User: The target is an imm11 family protein from Niveibacterium, possibly a single domain: MHYLLRSARETYPSIVLRSAIEQLDWVSGARFVQPMPVLDFEFESPHGFVWPDYLRPNSAIPLFSGTMCDVLQGAGVSNVDYYPARVTNTVTGETRAYSAANIIGIAAAMDRELSVYEPARRHPVMVRSIDRLVIDESRCQGLRLFRLAEYDLLVLVDEQVARILGAAPLTGVRIDNPVDWDGFAD

The starting design is a 64-residue minibinder: MEEKEIKELEIMVKIIEKNQNSSNSSFYKEMKDELLDLIEDLLFKTEDPKELRELYRELRAIRI

Predicted structure:
Amino acid sequence: MHYLLRSARETYPSIVLRSAIEQLDWVSGARFVQPMPVLDFEFESPHGFVWPDYLRPNSAIPLFSGTMCDVLQGAGVSNVDYYPARVTNTVTGETRAYSAANIIGIAAAMDRELSVYEPARRHPVMVRSIDRLVIDESRCQGLRLFRLAEYDLLVLVDEQVARILGAAPLTGVRIDNPVDWDGFAD
Amino acid sequence: MEEKEIKELEIMVKIIEKNQNSSNSSFYKEMKDELLDLIEDLLFKTEDPKELRELYRELRAIRI
């Protein structure tokens, strides 16, 4: 069984990327072959900020704390390339290190019979919207963490990874049953 | 794809977004559907332009 891995984005302000990496696609499931500079991300918060273990900026680049990375590795996730990132609160000057995660693996794992969705008219895989998401476990390719090809903002984890993440002392991490997802909040 | 072509698509997405509450909603809904069709065709034919995928995600999220 697979679950949606999400950041609690409603709990923090918009985070913007300031590094020039426009040619890279962080949702493709494909490994990068070029060297990467340290990535700079910024947000504005005039009050105290509690730094969560999972930040998702306006771009679709997951930012994991060192603790989050360790938990994923201990859970047997081996298909993520990590790149150094700095996240800065421009009001206070406070900066923290994160890892920008390129997830290597994308699978067309949506159950087309049980899911309720609007298909793309001119693309064989992508969908326009999802009202009810059901995952076909036979199509997950044995991946423990991967992007959904039909809706590539979504990241899925298997039940063992979900259980380990839920038991870890992490903040800002959500594990949702796909059928309970409302199709809108990312 | 050329930078100019991506910019033209960006402009069309912004026009739709600014008009999502327009009294002429059927016009902008049709424009959105046609633009979704176009971007879907380009994504299917193009090896992997990141900007096109970002525009597609933005466009499909606009509610009219």

Where do they meet?

Reply: The binder's second and third helices lie against a site made mostly of loops. There the target offers basic R121, R122 and R128, acidic D25 and D152, and hydrophobic M126, Y151, L153 and F184. All structures and binding effects here are computed, so however plausible, they remain unmeasured predictions.

User: Binder E40, in helix 2, packs against target A120, R122 and H123, hydrogen-bonds to the backbone of R121 and R122, and forms a salt bridge with R128. Should I expect E40Q to change binding?

Reply: Yes, for the worse, with no reliable pose predicted. Glutamine is similar in size but neutral, so the charge probably matters.

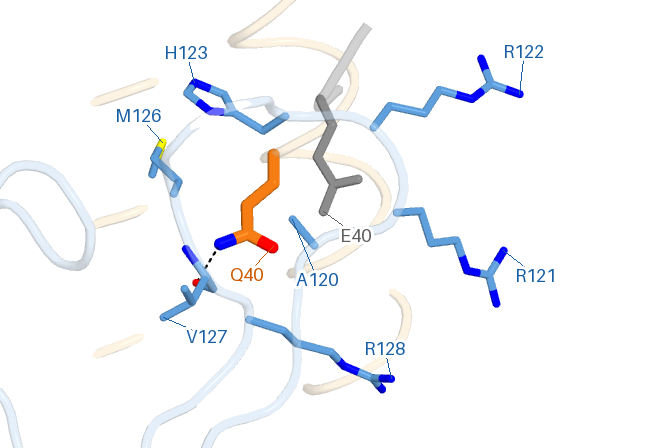
E40Q near target R121, R122 and R128, with the old side chain gray, the new one orange and target residues blue. These views use one predicted model apiece and draw its polar contacts as dashes; the description keeps to bonds found in a majority of the models.

User: Binder R60, in helix 3, hydrogen-bonds to the target's V127 backbone and rests against R128 and Y151. Is the binder worse after E40K+R60N?

Reply: Yes, it is predicted to bind worse, and its placement is uncertain. Lysine may be repelled by the target's arginines, though this step cannot separate the replacements.

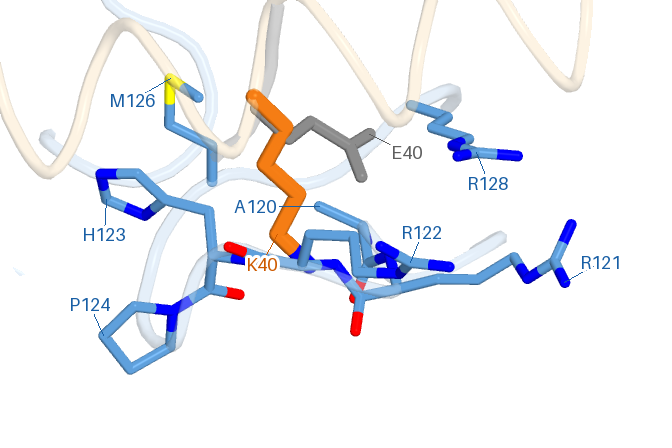
E40K, overlaid on the earlier pose, near target R121, R122 and R128.

User: Binder D41, in helix 2, packs and pairs its charge with target R122. Does D41Y tighten or loosen the modelled complex?

Reply: It tightens it, giving the best design so far. Y41 loses the salt bridge but still lies against R122, whose long, flat-ended side chain may suit an aromatic ring.

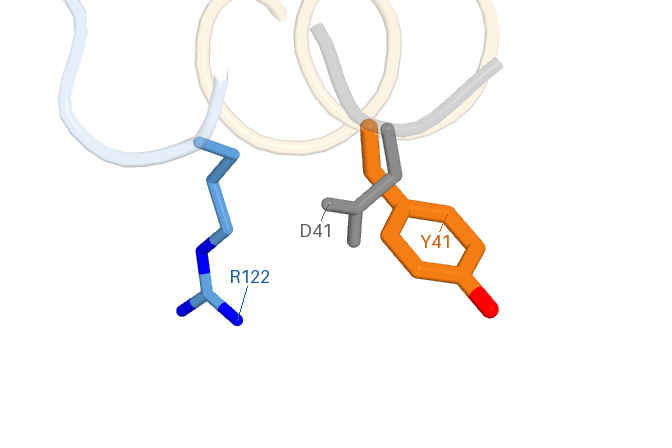
D41Y beside target R122.

User: Binder K50, in helix 3, touches target Q23, L24 and D25. Should E40R+K50H bind worse than the best design so far?

Reply: Yes, far worse in the prediction, with no dependable pose. R40 would bring positive charge among arginines, but K50H could also contribute.

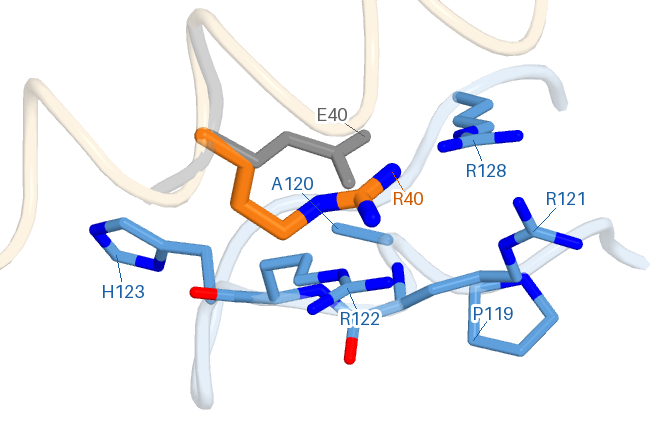
E40R, overlaid on the earlier pose, near target R121, R122 and R128.

User: Binder R63, in the tail, rests on target F184. What would you anticipate from R63F?

Reply: A large predicted decline, without a trustworthy pose. The old contact does not explain this, since phenylalanine could also pack there. Perhaps the charge helps near target D182.

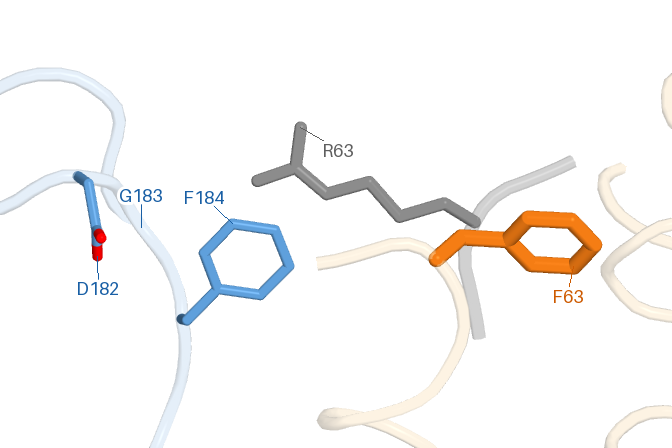
R63F near target D182, G183 and F184.

User: Is E40R alone, replacing the target R128's salt-bridge partner, predicted to give the better binder?

Reply: No, a much worse one, with no settled pose. It needs no help from K50H to do harm, which fits charge repulsion.

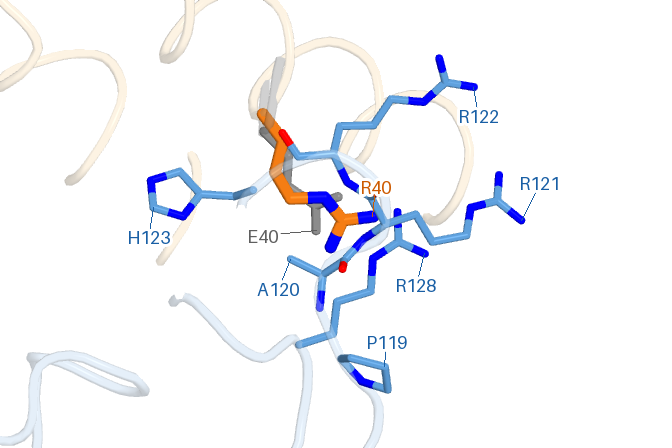
E40R, overlaid on the earlier pose, near target A120, R122 and R128.

User: Binder L43, in helix 2, packs against target M126. Should I expect L43Y to leave binding intact?

Reply: No, predicted binding worsens and the pose is uncertain. The ring may be too bulky for this space.

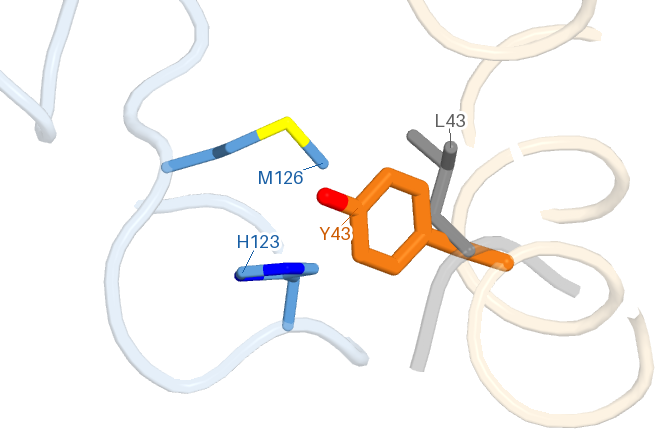
L43Y near target H123 and M126.

User: Binder R53, in helix 3, forms a salt bridge with target D25. Is the binder worse after R53S?

Reply: Yes, it is expected to bind worse, and cannot be placed reliably. Serine is probably too short to offer anything in exchange for the bridge.

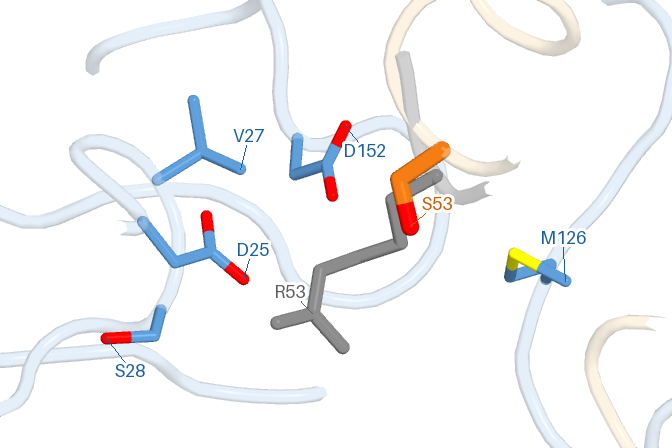
R53S near target D25, M126 and D152.

User: Binder R57, in helix 3, pairs with target D152 and touches L153, while binder L43 meets target M126. Does L43W+R57S tighten or loosen the modelled complex?

Reply: It loosens it greatly, leaving no credible pose. Crowding at 43, the missing salt bridge at 57, or both could be responsible.

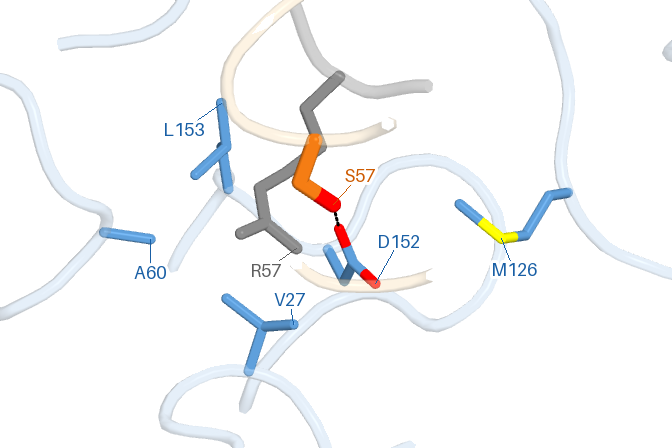
R57S near target V27, D152 and L153.

User: Binder L36, in helix 2, packs against target R128. Binder R60 contacts target V127, R128 and Y151 and now pairs with D152. Should L36F+R60Q bind worse than the best design so far?

Reply: No, it should bind better, and both replacements join D41Y. F36 packs against target R128. Q60 gives up R128 and D152 but keeps its other contacts and adds a backbone hydrogen bond with Y151. Elsewhere, binder R63 gains a salt bridge to target D182, while some helix 2 packing is lost. A ring beside R128 or less positive charge near it might explain the gain.

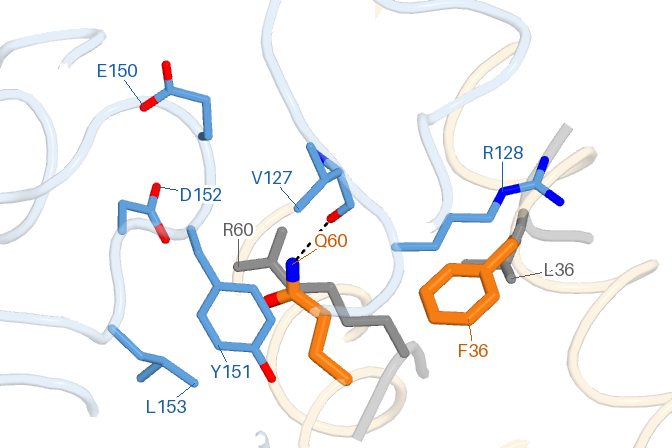
R60Q and L36F near target V127, R128 and Y151.

User: Binder R53 now pairs with target D152, and binder Y56, also in helix 3, rests on target M126. What would you anticipate from R53Y+Y56F?

Reply: A predicted improvement, so both are carried forward. Y53 hydrogen-bonds to target H123 and packs against H123 and M126, while F56 touches M126 and V127. Binder E40 also gains a hydrogen bond to the target's H123 backbone. Fuller cover of M126 plausibly outweighs the lost salt bridge, though neither replacement can be credited alone.

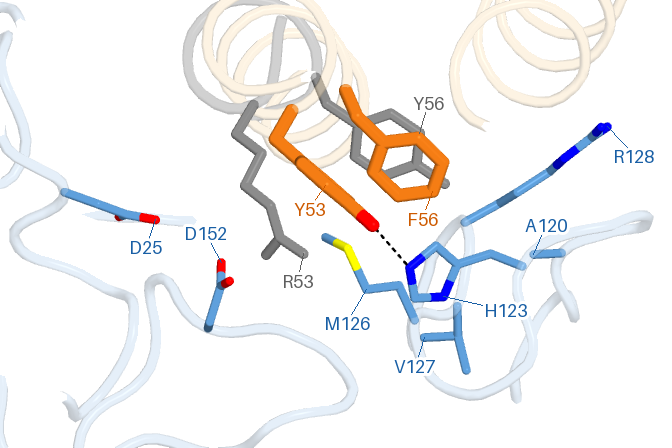
Y56F and R53Y near target H123, M126 and V127.

User: Binder E40 now hydrogen-bonds to the target backbone from R121 to H123, packs against A120 and R122, and still pairs with R128. Is E40D predicted to be the better binder?

Reply: No, it is predicted worse. D40 keeps the hydrogen bonds but loses target A120 and the R128 salt bridge, suggesting that reach matters as well as charge.

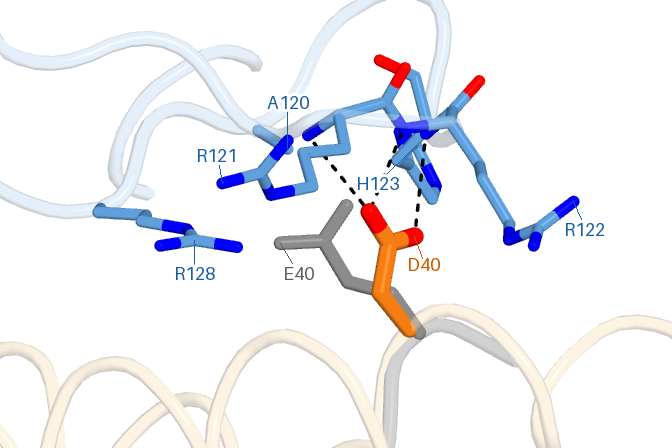
E40D near target A120, R122 and R128.

User: Binder D33, in helix 2, sits near the like-charged target E118, and binder Q60 hydrogen-bonds with target V127 and Y151. Should I expect D33N+Q60L to change binding?

Reply: Yes, for the worse in the model. N33 only grazes target E118 and R128. L60 packs against target V127, R128 and Y151 without the hydrogen bonds, and binder R63 loses its contacts. Those losses may outweigh any relief from repulsion, but the replacements are not separated.

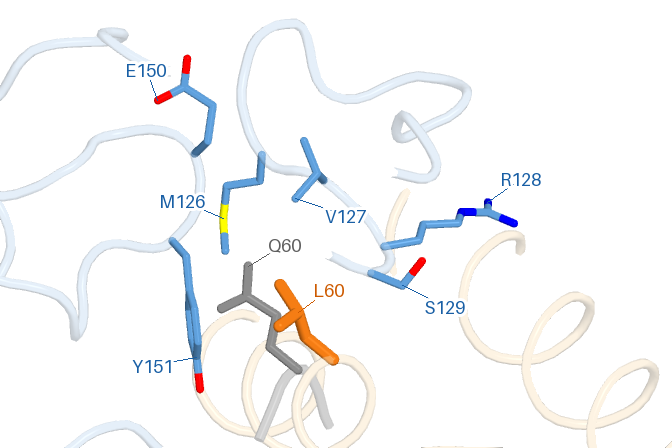
Q60L near target V127, R128 and Y151.

User: Binder E40 and R57 form salt bridges with target R128 and D152, respectively. Is the binder worse after E40L+R57L?

Reply: Yes, far worse by prediction, with no convincing pose. Leucine can make neither salt bridges nor side-chain hydrogen bonds, so either loss could matter.

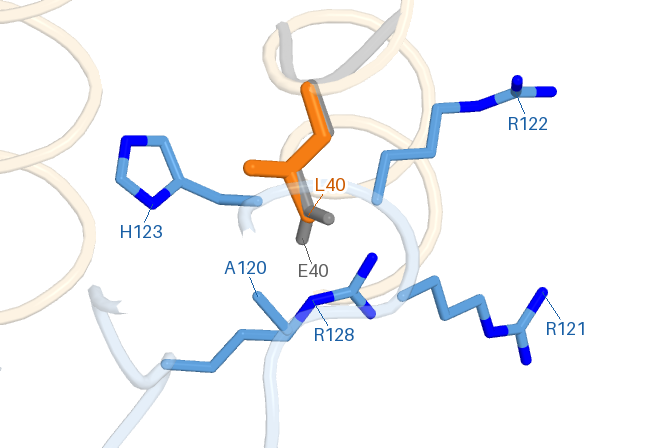
E40L, overlaid on the earlier pose, near target R121, R122 and R128.

User: Binder Y53 contacts target H123 and M126. Does Y53E tighten or loosen the modelled complex?

Reply: It loosens it. E53 loses those contacts and sits near target D25, which likely repels it. Binder E40 and F44 also lose contacts with the target's R122–H123 stretch.

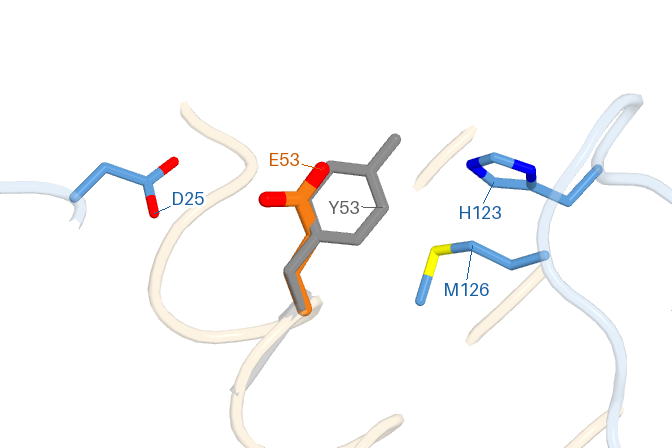
Y53E near target D25, H123 and M126.

User: Binder A61, in helix 3, only brushes target Y151, F184 and A185. Should A61Q bind worse than the best design so far?

Reply: No, it should bind better, and it is kept. Q61 packs against target L153 and A185, probably filling space that alanine leaves empty, although binder E40 loses its hydrogen bond to target H123.

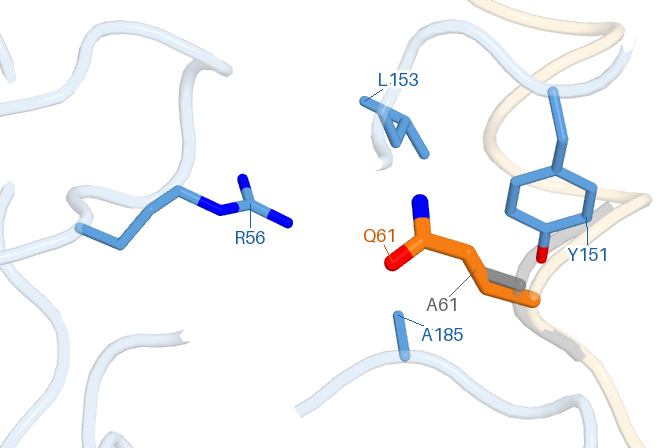
A61Q near target Y151, L153 and A185.

User: Which design is best overall?

Reply: The one carrying L36F+D41Y+R53Y+Y56F+R60Q+A61Q, which has a confidently modelled interface and is predicted to bind far better than the start: MEEKEIKELEIMVKIIEKNQNSSNSSFYKEMKDELFDLIEYLLFKTEDPKELYELFRELQQIRI

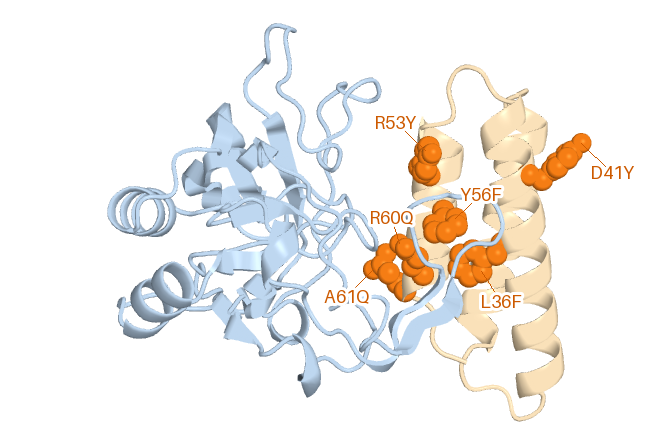
The final complex, with the target pale blue, the binder pale orange and changed side chains as orange spheres.

User: What does this target want from a binder?

Reply: The predictions favor glutamate at binder position 40, long enough to reach both the target's R121–R122 backbone and R128. They favor aromatic rings at 41 against target R122 and at 53 against H123 and M126, and glutamine at 61 against L153 and A185. Phenylalanines at 36 and 56 and a hydrogen-bonding glutamine at 60 also fit, though their support comes only from paired replacements, as does that for keeping R57 opposite target D152.

The predictions argue against shortening, neutralizing or reversing the charge of binder E40, large rings at 43, serine or glutamate at 53, and exchanging R63 for phenylalanine.